The site on this bacterial (2Fe-2S) ferredoxin domain-containing protein poses a mixed chemical problem. Nonpolar side chains lie among glutamates and exposed strand backbone, so a binder meets both greasy surface and polar groups that would otherwise pair with water. The binder here is a nanobody, and both chains are numbered sequentially, without an antibody numbering scheme. All structures and binding outcomes are computed rather than measured.

Target sequence: MNYRYGEYVMTIAICIGSSCHLKGSEELVTMFEKAIEENGLQDRIELVGSFCLSRCNREGVTIKVDDKIYPGINRENFGLFFRDVILTQFK

Starting nanobody, the initial lead: QVQLQESGGGLVQTGGSLRLSCKASGRIDIINSMAWSRQAPGKQREFVASITVKSGITYYSGSVKGRFTVSRDNAKETVYLQMNDLKPEDSAVYYCAAVIIASGGSISSFEAYWGRGTQVTVSS

This is the structural model for those sequences.
């Protein structure tokens, strides 16, 4: 949890471990940056790479939003994930 | 375009402490986060700890949480790893990494720059 000038700043960590070397995490970084920009959240969201999530297994990449971990994020479910998990924090 | 230099490794007895340092130089303005990983002989490199540059948020592997502390100095050019209660299984070459977001046209990715490593040996 992080605040800048009294404003909530969300941290989104994308796993970049060796098992996440696959093209999937590259696509997600791009999709996150575009979605953040389109919603005007560049000053409210810090997007970081993290090796601590090195369990990118099954069907997608592991994402950590502040203190919560969301495995299996991919191109197909990104839109719903961003809308339902990320945008809802900025009501 | 980021250079990393680790220091502080050495030989220490079980239960002892050691403090590693990693100094970054070059294009330090583009660094997103800094991390420590380690590799023991015959094993894959494994994550140890990291710290984000802007917010100072820390992450730890389960095997070191509570014993190791990652921190960054006020100058934002050096990251530290304080290692307490060291065990023989902590013996490894410890590597510093700097993570950046690299953008090429419409594609973005995370890239890592690695240091040369520093040996930590914990005797029984």
């Amino acid at each position: 949890m992080n605040y800048r000038y009294g404003e909530y700043v969300m941290t989104i960590a994308i796993c970049i471990g060796s098992s996440c070397h696959l093209k999937g995490s590259e696509e997600l970084v791009t999709m996150f940056e575009k979605a953040i920009e389109e919603n005007g959240l560049q000053d409210r969201i810090e997007l970081v790479g993290s090796f601590c999530l090195s369990r990118c297994n099954r069907e997608g990449v592991t994402i950590k939003v502040d203190d919560k971990i969301y495995p299996g994020i991919n191109r197909e479910n990104f839109g719903l994930f961003f809308r339902d998990v990320i945008l809802t924090q900025f009501k | 375009q980021v250079q990393l230099q680790e220091s502080g490794g050495g030989l220490v007895q079980t239960g002892g402490s050691l403090r590693l340092s990693c100094k970054a130089s070059g294009r330090i303005d583009i660094i997103n986060s800094m991390a420590w990983s380690r590799q023991a002989p015959g094993k894959q490199r494994e994550f140890v700890a990291s710290i984000t540059v802007k917010s100072g948020i820390t992450y730890y592997s389960g095997s070191v949480k509570g014993r190791f502390t990652v921190s960054r100095d006020n100058a934002k050019e050096t990251v530290y790893l304080q290692m307490n209660d060291l065990k023989p299984e902590d013996s490894a070459v410890y590597y510093c990494a700097a993570v950046i977001i690299a953008s090429g046209g419409s594609i973005s990715s995370f890239e890592a720059y690695w240091g040369r490593g520093t040996q930590v040996t914990v005797s029984s």

The first variant replaces S with T at position 33 in the binder's CDR1, where serine hydrogen-bonds to the backbone of target G49. Here the replacement is predicted to raise binding, and the variant becomes the current lead. Threonine keeps that bond, so the contacts do not explain the gain, though its branching may steady the loop.

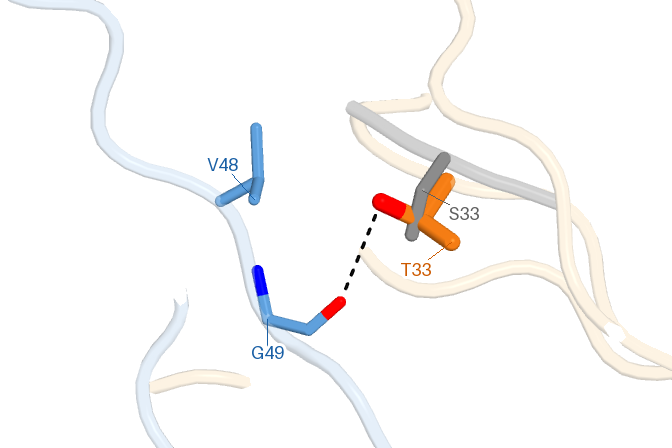
S to T at position 33 near target V48 and G49, with the old side chain gray, the new one orange and target residues blue. Here and below, any dashes link polar atoms that lie close in one sampled model; some don't hold up in repeat predictions, and the text doesn't count them.

In CDR3, S to F at position 108 accompanies F to T at 110. Binder S108 hydrogen-bonds to target T30 and E33, while F110 rests against target I14, I16, V29, V48 and G49. Compared with the current lead, the pair produces far looser predicted binding. No reliable complex emerges, and either replacement could be responsible.

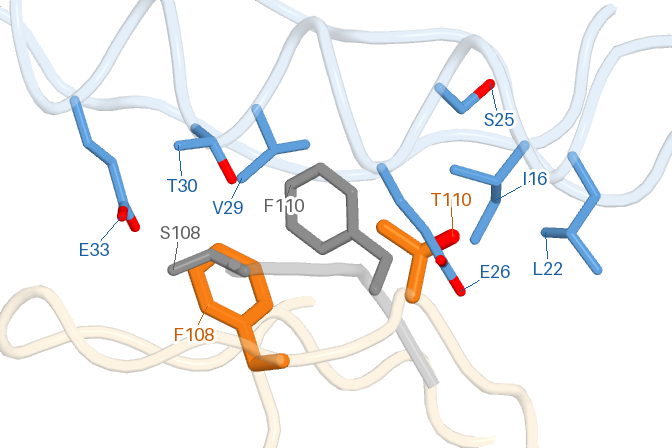
F to T at 110 and S to F at 108, with target I16, E26, V29, T30 and E33.

A CDR1 variant combines N to T at position 32 with A to V at 35. The asparagine bonds to the backbone of target L47 and G49 and touches V48; the alanine meets target F51. Owing to these replacements, the modelled complex weakens. Both nonpolar contacts survive and binder K54 gains a backbone bond to target E46, but threonine, probably too short, loses asparagine's hydrogen bonds.

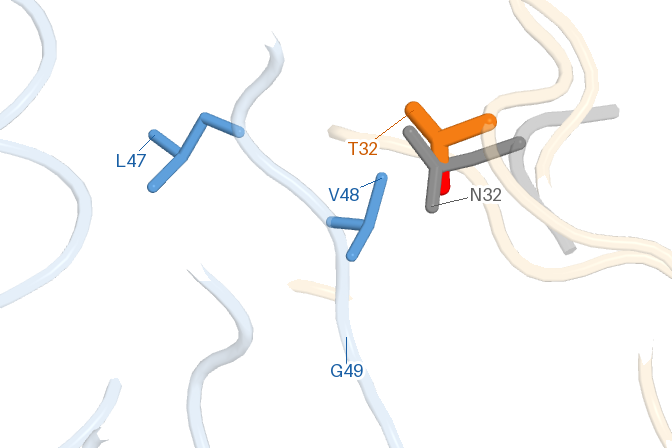
N to T at 32, with target L47, V48 and G49.

The next replacements are A to I at position 35, Y to K at 59, S to G at 106 and F to N at 110. The old residues respectively contact target F51, lie against S50 and K64, graze T30, and cover the nonpolar patch around I16. Here predicted binding falls sharply, with no dependable placement. A polar amide on that patch is one plausible cause.

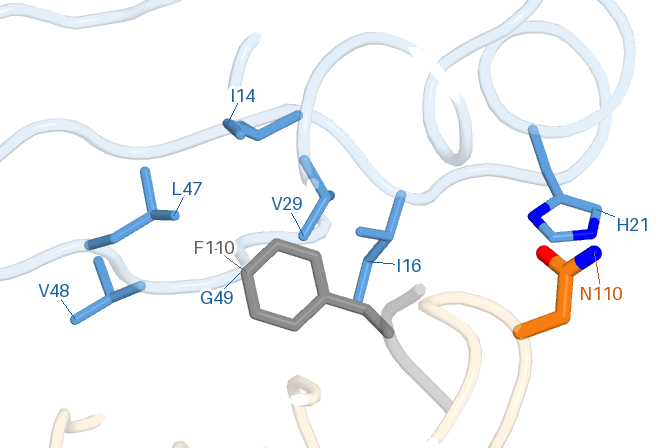
F to N at 110, overlaid on the earlier pose, with target I14, I16, V29 and V48.

S to M at position 55 in CDR2 is paired with V to N at 99 in CDR3. The serine hydrogen-bonds to target N2 and E46, and the valine touches target I16 and F51. Against the current lead, these produce much looser computed binding and no trustworthy arrangement. Each probably mismatches its surroundings, one removing a hydroxyl near an acid, the other making a nonpolar contact polar.

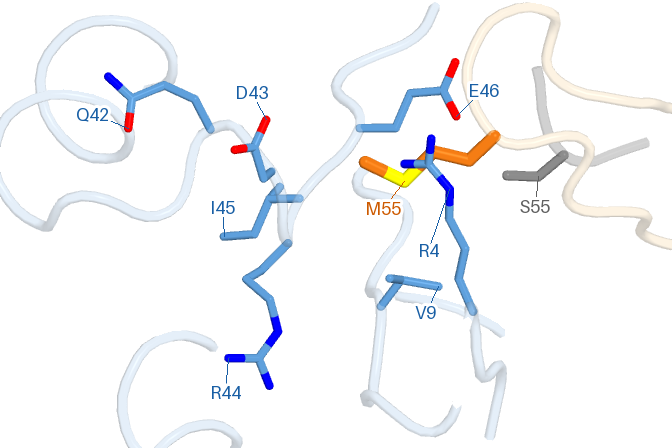
S to M at 55, with target R4, V9 and E46.

F to E at position 110 alters only the ring lying on target I14, I16 and V29. Owing to this replacement, the predicted complex weakens greatly and has no well-defined geometry. Burying a carboxylate among hydrocarbon side chains, near target E26, is likely to be costly.

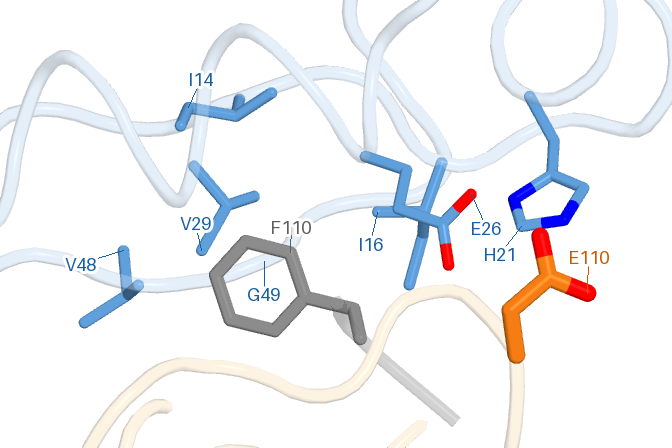
F to E at 110, overlaid on the earlier pose, with target I14, I16, E26 and V29.

F to V at position 110 exchanges the same ring for a small branched group. Here the replacement lowers predicted binding. Valine touches target I16, E26 and V29 and forms a backbone bond with E26, but misses I14, V48 and G49. Although binder V99 and I101 pick up the last two, valine seems too small to fill the site.

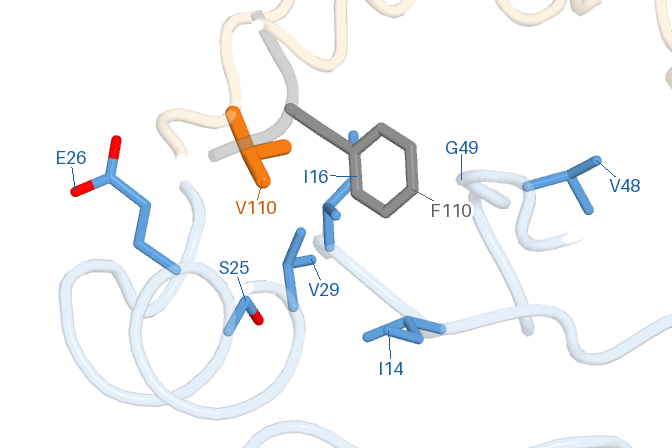
F to V at 110, with target I14, I16, E26, V29 and V48.

Another variant carries Y to Q at position 59, which lies against target S50 and K64, and S to Y at 109, which touches target E26. Compared with the current lead, it produces roughly equivalent predicted binding and is not retained. Glutamine only brushes the old partners, while the new tyrosine stays on E26. Both positions may be tolerant, or their effects may cancel.

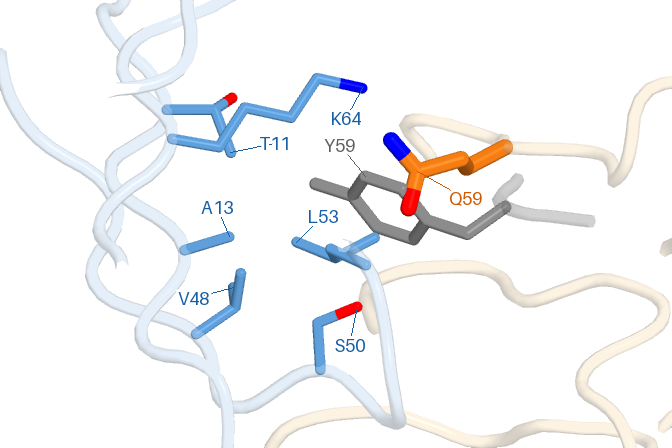
Y to Q at 59, with target A13, S50 and K64.

A to L at position 35, S to A at 55, I to W at 107 and F to Y at 110 enter together. The original residues meet target F51, bond to N2 and E46, skim T30, and occupy the I16 patch, respectively. Owing to this set, the modelled complex weakens severely, leaving no credible placement. Crowding, lost hydrogen bonds or a buried tyrosine hydroxyl could each contribute.

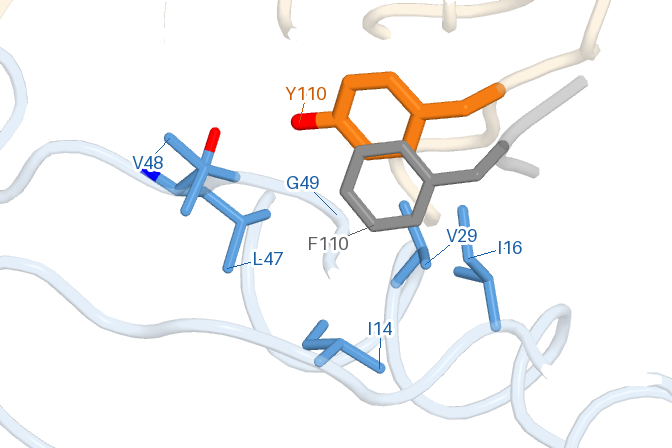
F to Y at 110, overlaid on the earlier pose, with target I14, I16, V29 and V48.

Within CDR3, V to I at position 99 joins I to G at 107. The valine contacts target I16 and F51, whereas the isoleucine hardly reaches target T30. Here predicted binding rises, and both replacements pass into the current lead. Binder I99 extends to target G49, and F110 now meets target L47. Fuller packing is a likely reason, though glycine may also relax the loop.

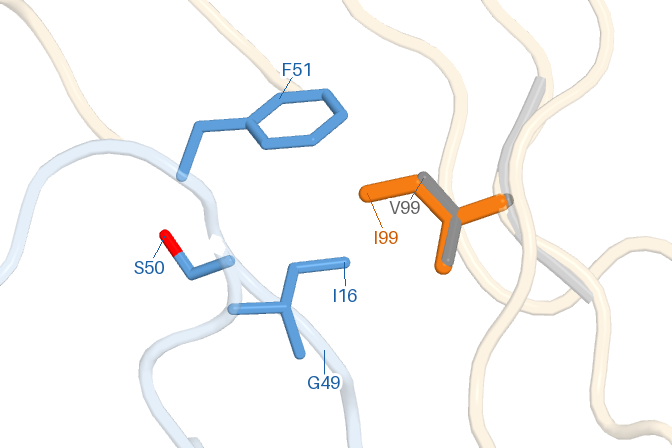
V to I at 99, with target I16, G49, S50 and F51.

The following variant has N to Y at position 32, T to D at 33, A to V at 35 and I to Y at 99. The first two old residues bond to the target's L47–G49 backbone, and the others contact its F51. Relative to the current lead, the set produces far looser predicted binding. No convincing complex forms, perhaps because bulk and charge disturb the close approach to the strand.

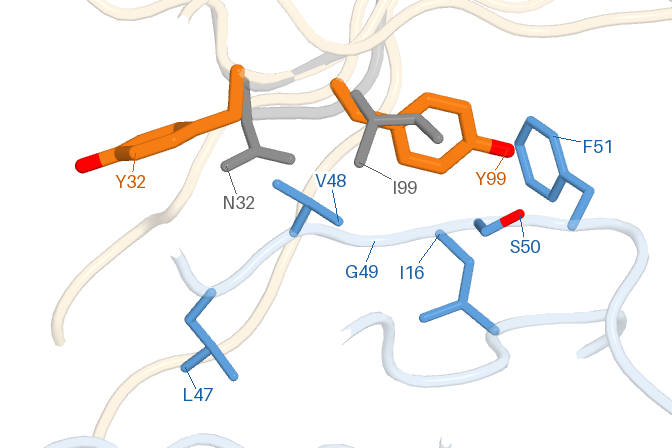
N to Y at 32 and I to Y at 99, overlaid on the earlier pose, with target I16, L47, G49 and F51.

K to R at position 54 and S to R at 55, both contacting target E46, come with I to F at 101 and S to A at 108. Binder I101 grazes target E33, and S108 bonds to target T30 and E33. Owing to these replacements, the computed complex strengthens and becomes the current lead. Binder R55 forms a salt bridge with target E46 and hydrogen-bonds to T11 and the V9 backbone, while R54 stays against E46. Binder F101 reaches target V29, A108 keeps the backbone bond to T30, and S103 takes over E33; binder S50 also bonds to target S50. The arginine's polar network plausibly helps, but its share is not isolated.

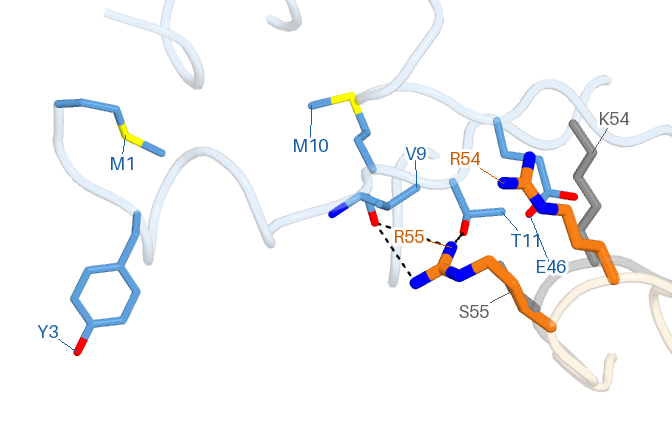
S to R at 55 and K to R at 54, with target V9, T11 and E46.

N to S at position 32 and T to V at 33, both bonded to the target strand, are combined with S to R at 103 and at 109, which contact target E33 and E26 respectively. Here predicted binding drops steeply. Binder R103 gains a salt bridge with E33, but R109 leaves E26 and both CDR1 positions lose their bonds to the strand. The added ion pair apparently cannot compensate.

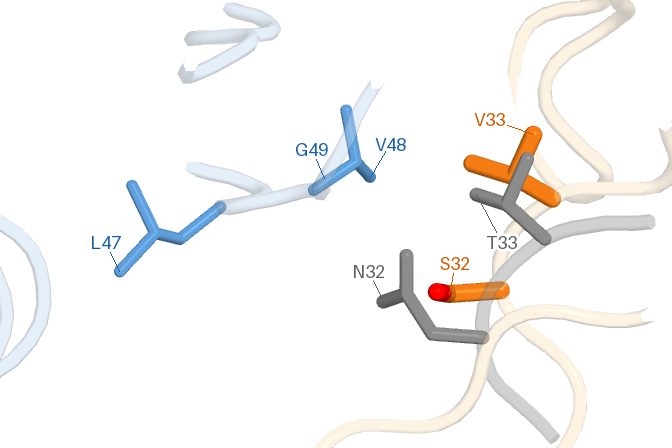
N to S at 32 and T to V at 33, with target L47, V48 and G49.

I to S at position 57 and A to I at 112 replace residues that only skim target T11 and F51 respectively. Compared with the current lead, they produce much looser modelled binding. Binder S57 bonds to target E46 and I112 meets target I16 and F51, yet the nanobody shifts and its T33 releases target G49. The new contacts seem to displace better ones.

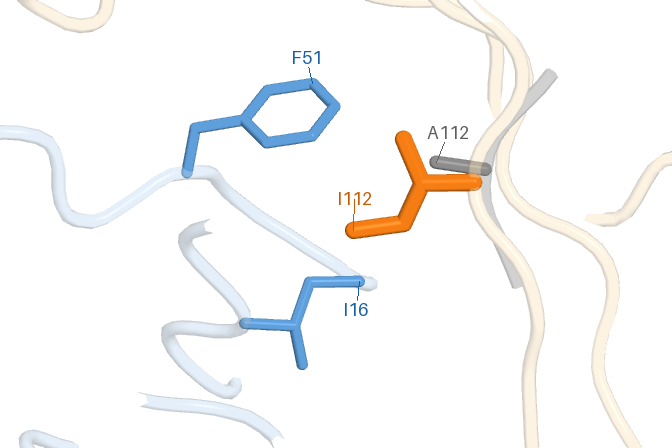
A to I at 112, with target I16 and F51.

A further variant has A to S at position 35, S to L at 50, Y to V at 59 and S to H at 109. The old residues touch target F51, bond to target S50, rest on A13 and K64, and meet E26, respectively. Owing to the combination, the predicted complex weakens markedly. The F51 contact fades, leucine cannot hydrogen-bond, and valine misses A13. Binder N32 and T33 also lose target G49, suggesting that the disruption spreads.

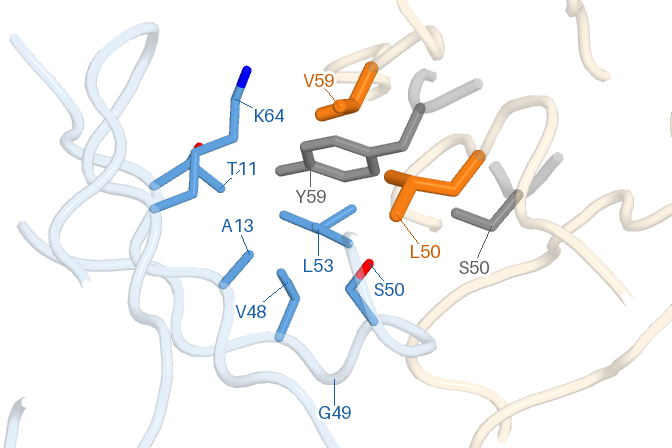
Y to V at 59 and S to L at 50, with target A13, S50 and K64.

N to L at position 32, R to P at 55, I to G at 99 and F to S at 110 alter residues that engage the target's strand backbone, E46, F51 and I16 patch, respectively. Here computed binding declines drastically, without a reliable placement. Polar bonds and nonpolar bulk are removed together, so no single cause stands out.

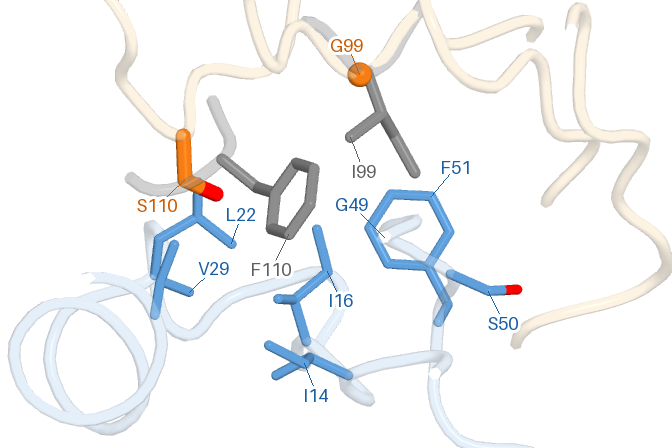
F to S at 110 and I to G at 99, overlaid on the earlier pose, with target I16, V29 and F51.

A to I at position 112 now appears alone, replacing the alanine that grazes target F51. Against the current lead, it produces looser predicted binding, though less severely than when paired with serine at 57. Isoleucine again contacts target I16 and F51, but binder F110 loses target I14, R55 its bond to V9, and S103 its bond to E33. The extra bulk probably nudges these residues out of place.

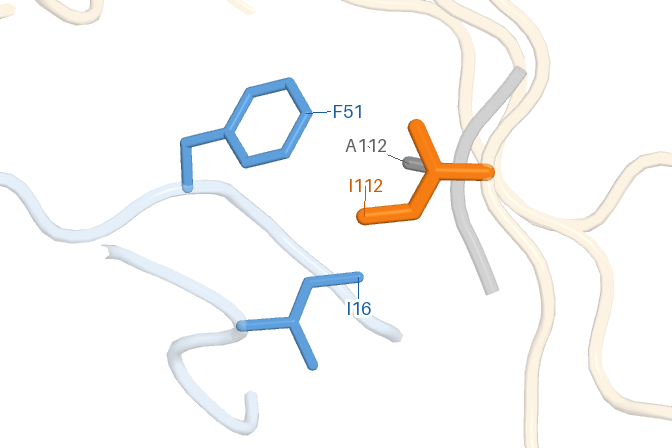
A to I at 112 alone, with target I16 and F51.

R to L at position 54, beside target E46, is coupled with I to P at 99, which spans target I16 and G49–F51. Owing to the pair, the modelled complex weakens greatly and has no dependable geometry. Proline may distort CDR3, and leucine removes a positive charge near an acid.

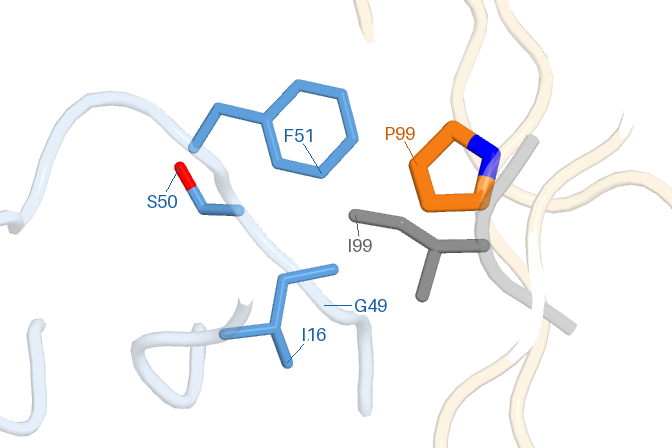
I to P at 99, with target I16, G49, S50 and F51.

The best design overall, predicted to bind far better than the start, carries the replacements T33, R54, R55, I99, F101, G107 and A108. Confidence in its modelled interface is moderate.

Final nanobody: QVQLQESGGGLVQTGGSLRLSCKASGRIDIINTMAWSRQAPGKQREFVASITVRRGITYYSGSVKGRFTVSRDNAKETVYLQMNDLKPEDSAVYYCAAIIFASGGSGASFEAYWGRGTQVTVSS

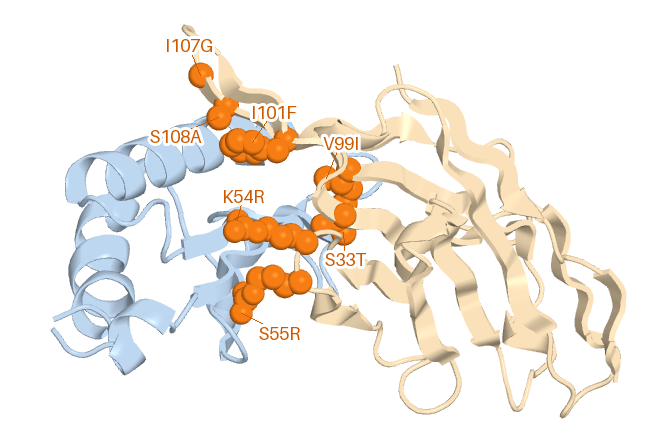
The final complex, with the target pale blue, the binder pale orange and side chains differing from the start as orange spheres.

The predictions favor a large nonpolar ring at binder position 110, covering target I14, I16 and V29; valine there is weaker and glutamate far weaker. They favor an aliphatic residue such as isoleucine at 99 and small residues at 35 and 112, around target F51. The target's L47–G49 backbone appears best served by hydrogen bonds from binder N32 and T33. Arginines at 54 and 55 suit target E46, and phenylalanine at 101 suits V29, although these are supported only as part of a group. The modelled results argue against burying charge in the nonpolar patch, giving up the strand hydrogen bonds, or adding bulk that gains a local contact at the expense of established ones.